# Substitutions in a minibinder against a YCII-related protein

The starting design was an 85-residue helical minibinder modelled against a bacterial YCII-related domain-containing protein.

Target sequence: MTQYAIYFHQQWVGDHPAEWFQTRVEPSTAVVRDMEAAGVLVFAGGLEEDLADAFSADATSGTVSISDGPYTETTEYLGGITIIDVPDLETAKMWAGRIAEGCGWPQEVRVIK

Starting binder: SSMSPAARRRLEENINFMAFVIFLGFRRQSRRFIRKGKVEDVRSSVEVVRNLVADFEAAGFGDDPKGVAARRFLAELQEFLRRNP

Predicted complex (target, then binder):
Amino acid sequence: MTQYAIYFHQQWVGDHPAEWFQTRVEPSTAVVRDMEAAGVLVFAGGLEEDLADAFSADATSGTVSISDGPYTETTEYLGGITIIDVPDLETAKMWAGRIAEGCGWPQEVRVIK
Amino acid sequence: SSMSPAARRRLEENINFMAFVIFLGFRRQSRRFIRKGKVEDVRSSVEVVRNLVADFEAAGFGDDPKGVAARRFLAELQEFLRRNP
Repeated sequence: MTQYAIYFHQQWVGDHPAEWFQTRVEPSTAVVRDMEAAGVLVFAGGLEEDLADAFSADATSGTVSISDGPYTETTEYLGGITIIDVPDLETAKMWAGRIAEGCGWPQEVRVIK
Repeated sequence: SSMSPAARRRLEENINFMAFVIFLGFRRQSRRFIRKGKVEDVRSSVEVVRNLVADFEAAGFGDDPKGVAARRFLAELQEFLRRNP
């Protein structure tokens, strides 16, 4: 069994008519339900979109420093993450495709070592 | 249908969590509409958020932090429309 992080950056969601977002609720929740039934869901979470609530911690200088906001200036930031525990890469690809289809925006996948 | 009460609660929380992920994307877009003065787009967003708030309450998650966030966002949209009839 291997854990995979399936995630997206908030900017990948894109702009849609208001009603479109409501149409995503049932397909995406069906995927979560199927993951639970298959016993593969470890965690699913959305991150706060307002980066003013974020902070960073850095001790590379030898002392812990806590700073307001994200560590680096970027054009994209993490919007959500789903962690699954599956038998192989093929199964991970299948679930990642299901999430991308259900939510309606791209997902990126990385193995958790 | 023989799911334990604890397992059912966990499933319901996970389902509502994915609905909240969708909500976060929608909120970001709607806040852009506010910044750009897109009154009709904000008006359409109010209708969707009302339904979302009702769904959280019907599922028993109205006082959950996610339900509170949805109600707070609804108030934000309504305040904008009050100032921009």

The binder's first helix formed most of the interface. Its hydrophobic middle lay across a target helix and neighbouring strands, while its Arg27, Arg31 and Arg32 reached acidic target loops. All structures and binding outcomes here are predictions, with no measured affinities behind them.

Each design changed the binder and was compared with the reference, meaning the best design so far.

## p.Leu11Ile

Binder Leu11, which rested against target Glu36, became isoleucine. Predicted binding was unchanged, so leucine stayed. Isoleucine also reached Glu36, suggesting that either branching pattern fitted.

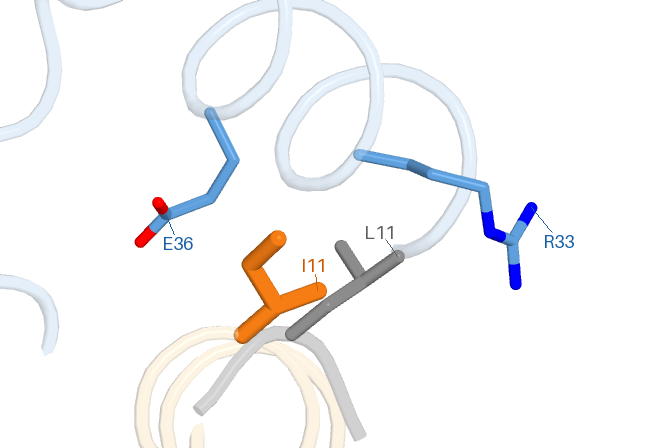
p.Leu11Ile near target Arg33 and Glu36, with the old side chain gray, the new one orange and target residues blue. Dashes in these pictures mark polar contacts in a single prediction; the discussion ignores those that don't recur across predictions.

## p.Arg27Tyr

Tyrosine replaced binder Arg27, which formed salt bridges with target Glu48 and Glu49. The design came out behind in the prediction. It could not be placed reliably on the target, so lost charge pairing is only a plausible explanation.

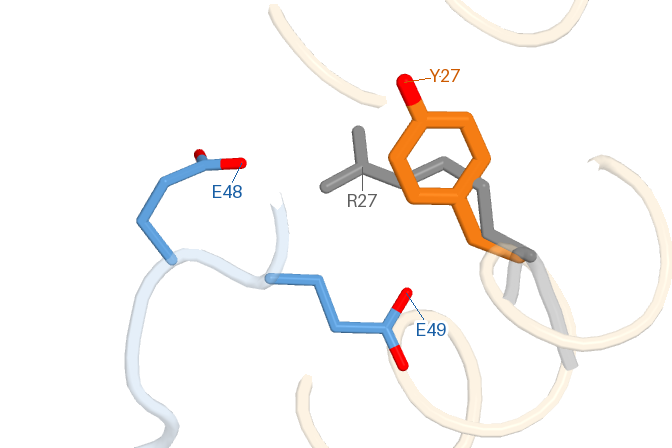
p.Arg27Tyr with target Glu48 and Glu49.

## p.Gln29Arg

Binder Gln29 touched target Asp15, His16 and Phe21 and hydrogen-bonded to the His16 backbone. Arginine here was predicted to weaken binding. No dependable binding geometry emerged, though the longer, charged side chain may have suited this site less than an amide.

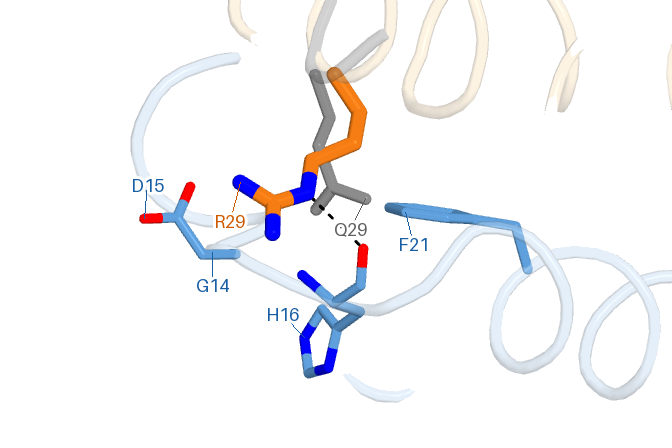
p.Gln29Arg with target Asp15, His16 and Phe21.

## p.Phe17Gly

Glycine replaced binder Phe17, whose ring lay against target Ala44 and Gly45. Predicted binding was greatly improved, and this design became the reference. Glycine only grazed the strand, but binder Asn14 gained contact with target Phe43 and a hydrogen bond to the Ala44 backbone. Although glycine usually destabilizes helices, removing the ring probably let this one settle closer.

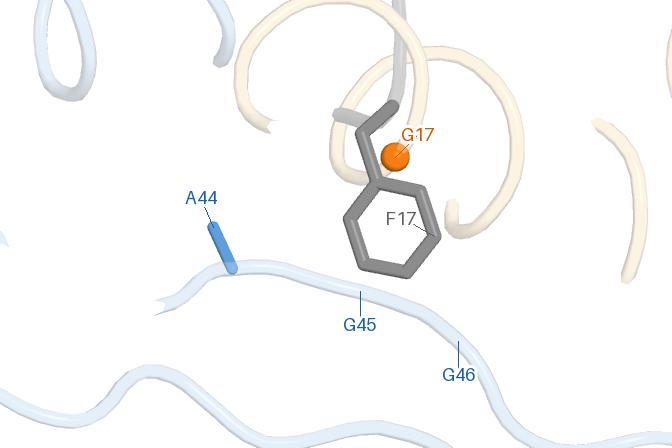
p.Phe17Gly beside target Ala44, Gly45 and Gly46.

## p.Met18Leu

Binder Met18, nestled against target Ser28, Thr29 and Val32, became leucine. This was predicted to diminish binding sharply. Leucine still met Ser28 and Val32 but missed Thr29, suggesting that methionine's longer, flexible chain fitted the surface better.

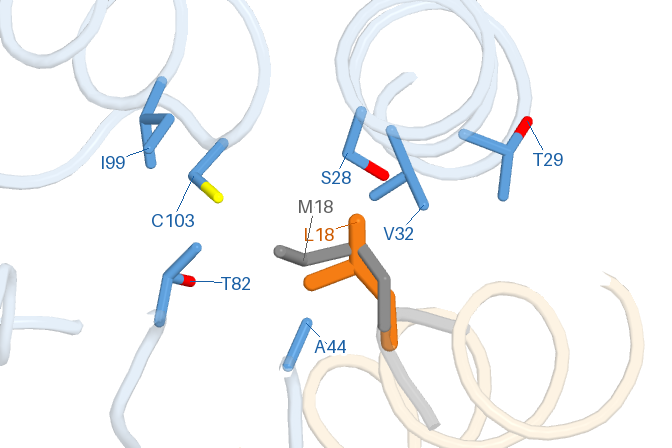
p.Met18Leu among target residues including Ser28, Thr29 and Val32.

## p.Asn14Val

Valine replaced binder Asn14, which touched target Leu41 and Phe43 and bonded to the Ala44 backbone. The design came out far behind in the prediction. Valine met target Val32 and Leu41, but its side chain cannot form hydrogen bonds, and the new contacts apparently did not compensate.

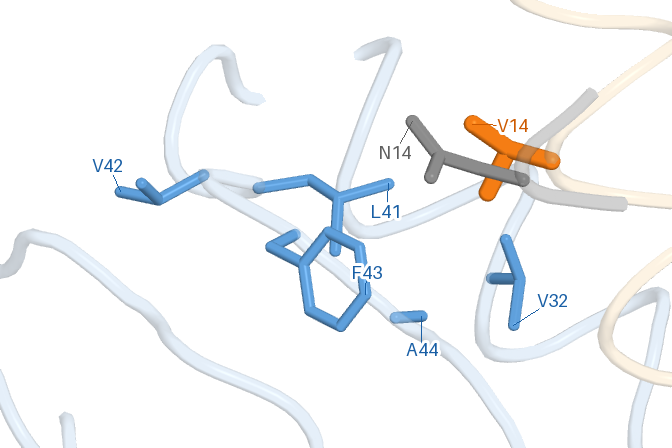
p.Asn14Val near target Val32, Leu41, Phe43 and Ala44.

## p.Asn14Glu

The same strand-bound asparagine became glutamate. Predicted binding was strongly reduced. Only the contact with target Leu41 survived, perhaps because a carboxylate cannot donate a hydrogen bond and is costly to bury.

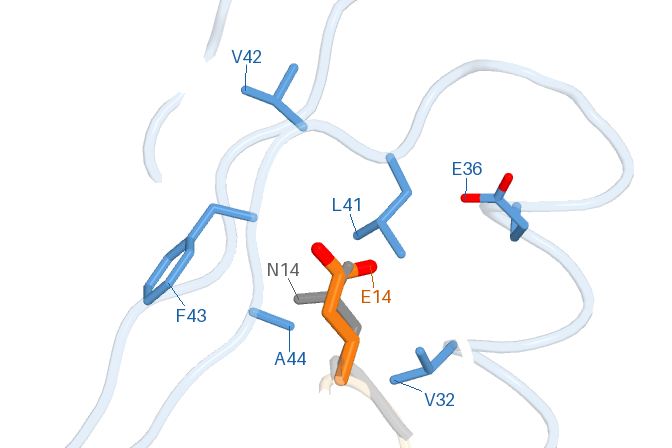
p.Asn14Glu near target Glu36, Leu41, Phe43 and Ala44.

## p.Arg27Ser

Serine replaced binder Arg27, the partner of target Glu48 and Glu49. The substitution was predicted to be very damaging. Serine hydrogen-bonded to Glu49, but the salt bridges were gone. Together with the tyrosine result, this suggested a preference for positive charge here.

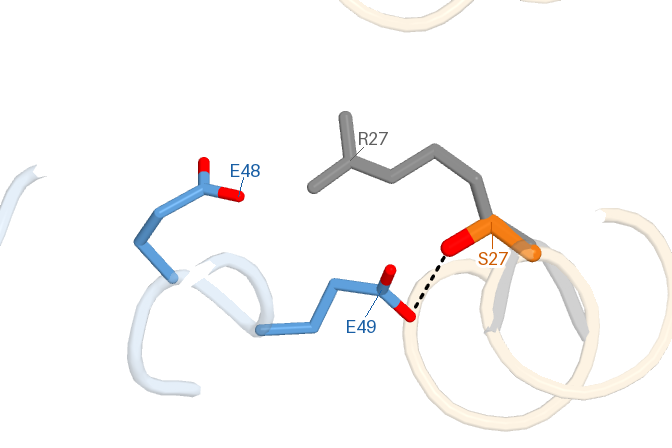
p.Arg27Ser facing target Glu48 and Glu49.

## p.Arg32Lys

Binder Arg32, salt-bridged to target Asp15, became lysine. This was predicted to strengthen binding and was carried forward. Lysine preserved the bridge, while binder Gln29 gained contact with target His16 and binder Ser44 hydrogen-bonded to target Glu19. The benefit may have come from those nearby adjustments.

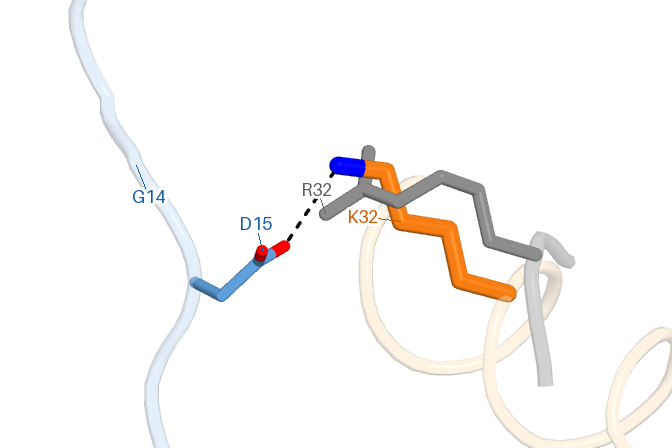
p.Arg32Lys beside target Gly14 and Asp15.

## p.Met3Leu

Leucine replaced binder Met3, a loop residue leaning on target Glu36. The prediction put the design level with the reference, which was retained. Leucine scarcely reached Glu36, so this contact probably mattered little.

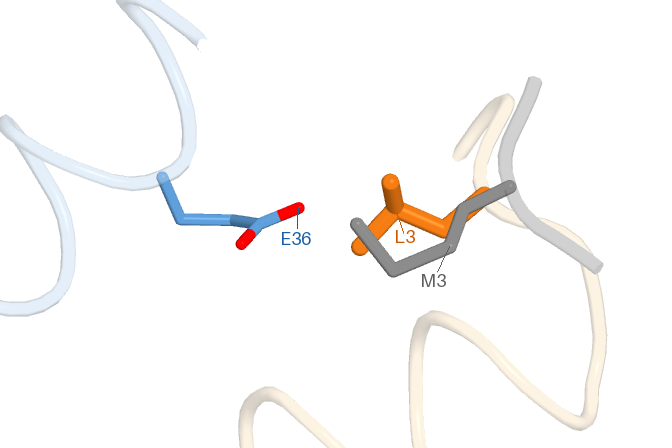
p.Met3Leu near target Glu36.

## p.Asn14Met/p.Ser45Leu

Methionine replaced binder Asn14 at the target strand, and leucine replaced binder Ser45, which only brushed target Ala18. Together they were predicted to weaken binding greatly. Methionine touched target Leu41, Phe43 and Ala44 without the backbone bond, and leucine settled against Ala18. Losing that bond may have contributed, but the substitutions were not tested separately.

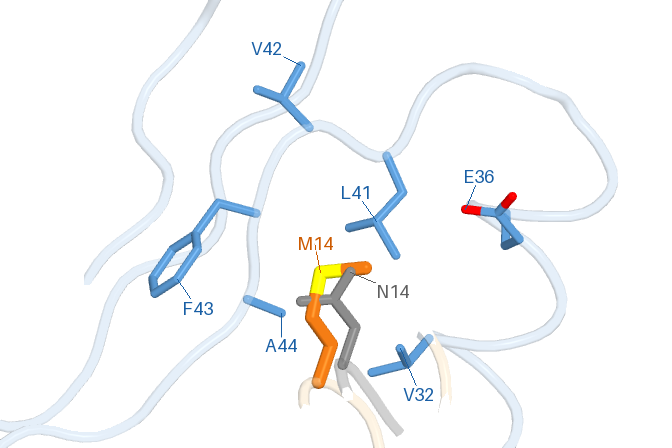
p.Asn14Met near target Leu41, Phe43 and Ala44.

## p.Arg10Pro/p.Gln29Asn

Binder Arg10, which had no consistent target partner, became proline, while binder Gln29, bonded to the target His16 backbone, became asparagine. The pair was predicted to be tolerated, leaving the reference as it was. Proline likewise found no lasting partner. Asparagine kept the backbone bond and the contact with target Phe21, suggesting that a shorter amide could serve.

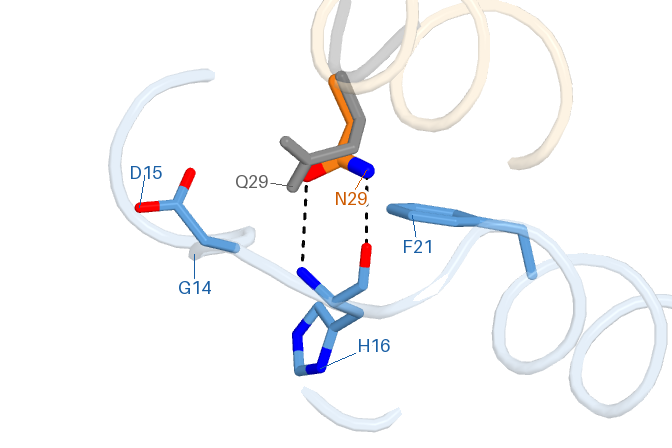
p.Gln29Asn beside target Asp15, His16 and Phe21.

## p.Asn14Phe/p.Arg31Lys

Phenylalanine replaced binder Asn14 at the strand, and lysine replaced binder Arg31, which paired with target Glu49. Predicted binding was severely reduced. Neither new residue engaged the target consistently. The bulky ring, the lost salt bridge or both could have been responsible.

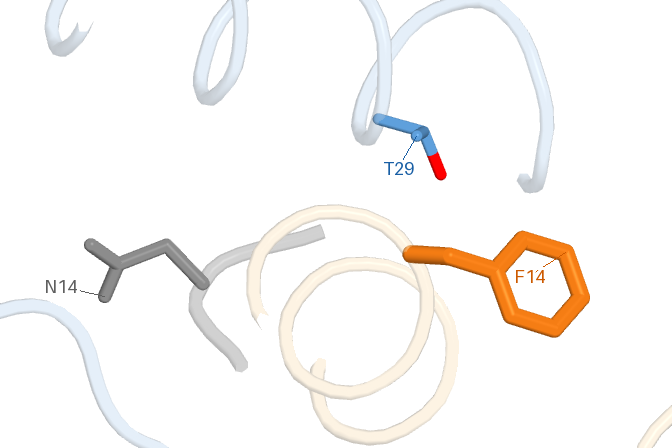
p.Asn14Phe with target Thr29, the old binder superimposed on the new pose.

## p.Gly17Phe

Binder Gly17, which skimmed target Ala44, Gly45 and Gly46, reverted to phenylalanine. This design finished far behind in the prediction. The ring hardly met Ala44, and binder Asn14 lost its backbone bond and its contact with target Phe43, consistent with bulk holding the helix off the strand.

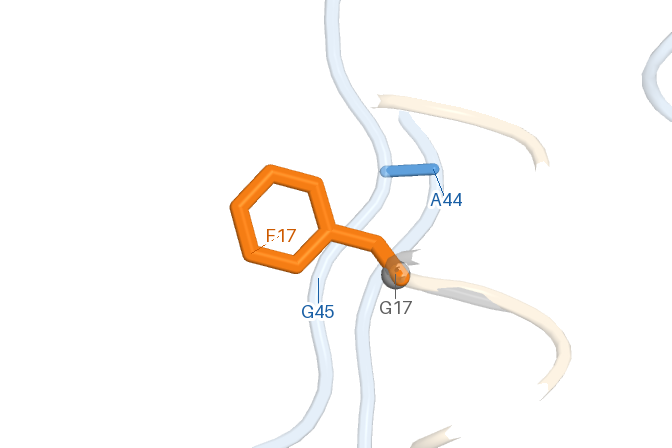
p.Gly17Phe beside target Ala44 and Gly45.

## p.Ile15Val/p.Phe26Leu

Binder Ile15, against target Thr29 and Arg33, became valine, and binder Phe26, against target Ala18 and Phe21, became leucine. The pair was predicted to boost binding and gave the new reference. Both positions kept their partners, valine added target Val32, and binder Glu12 formed a salt bridge with target Arg33. Smaller side chains may have allowed a closer fit, though neither substitution can be credited alone.

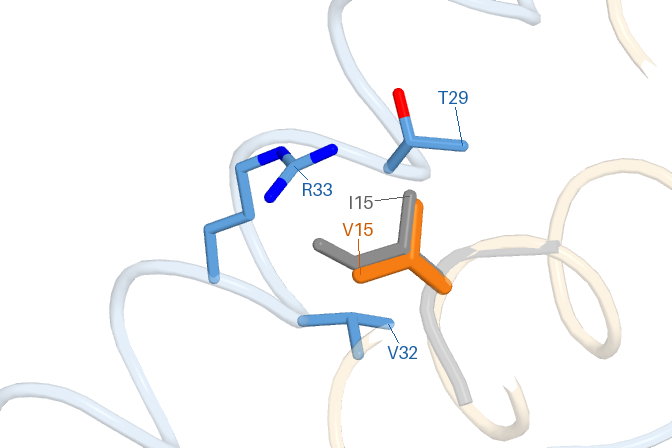
p.Ile15Val against target Thr29, Val32 and Arg33.

## p.Gly17Tyr

Tyrosine replaced binder Gly17, which lay lightly over target Ala44 to Gly46. This was predicted to diminish binding. The ring contacted Ala44 and Gly45, but binder Asn14 again lost its hold on target Phe43 and Ala44, suggesting the same crowding as with phenylalanine.

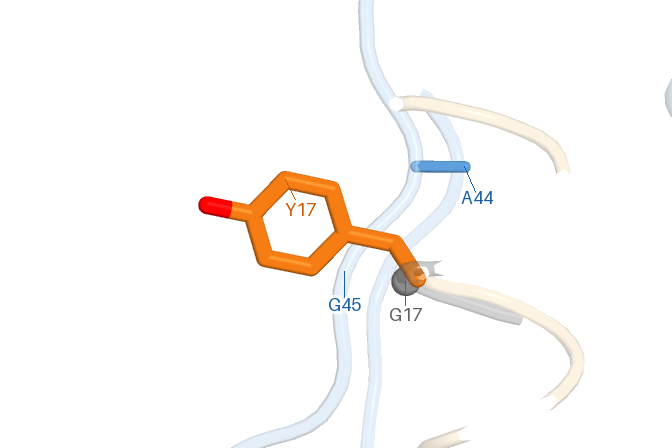
p.Gly17Tyr beside target Ala44 and Gly45.

## p.Asn14Ile

Binder Asn14, still engaging target Leu41, Phe43 and Ala44, became isoleucine. Predicted binding was essentially unchanged, and asparagine stayed. Isoleucine touched target Val32, Glu36 and Leu41, while binder Arg10 gained a hydrogen bond to the target Leu41 backbone. That bond may have compensated for the lost one, although the contacts do not fully explain the contrast with valine, which was tested in an earlier reference.

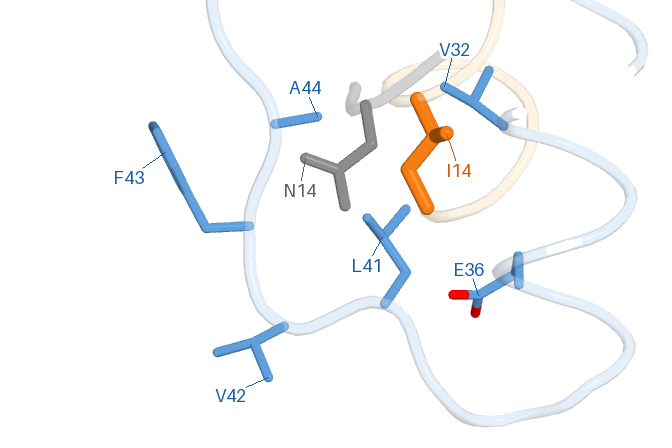
p.Asn14Ile near target Val32, Glu36, Leu41 and Ala44.

## The final design and what the target favors

The best design carried p.Ile15Val/p.Phe17Gly/p.Phe26Leu/p.Arg32Lys and came out far ahead of the start in the prediction, with a confidently modelled interface.

Final binder: SSMSPAARRRLEENVNGMAFVIFLGLRRQSRKFIRKGKVEDVRSSVEVVRNLVADFEAAGFGDDPKGVAARRFLAELQEFLRRNP

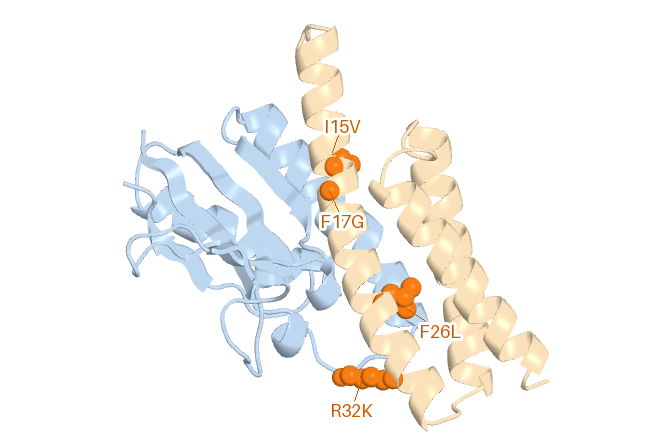
The final complex, with the target pale blue, the binder pale orange and side chains that differ from the start as orange spheres.

The predictions favor a helix lying close to the target strand, with glycine rather than an aromatic ring at binder position 17. At position 14 they favor asparagine, bonded to the target Ala44 backbone. Isoleucine was the only tested alternative to match it.

The hydrophobic centre favors binder Met18 over leucine, flanked by the smaller Val15 and Leu26, which were tested only together. Binder Val21 and Ile22 met target aromatic residues but were never varied.

At the acidic loops, the predictions favor arginine at binder position 27 over tyrosine or serine, and lysine at 32 opposite target Asp15. Binder Arg31 also paired with target Glu49, though its contribution was not isolated. Positive charge is not favored everywhere: binder position 29 appears better served by an amide bonded to the target His16 backbone than by arginine.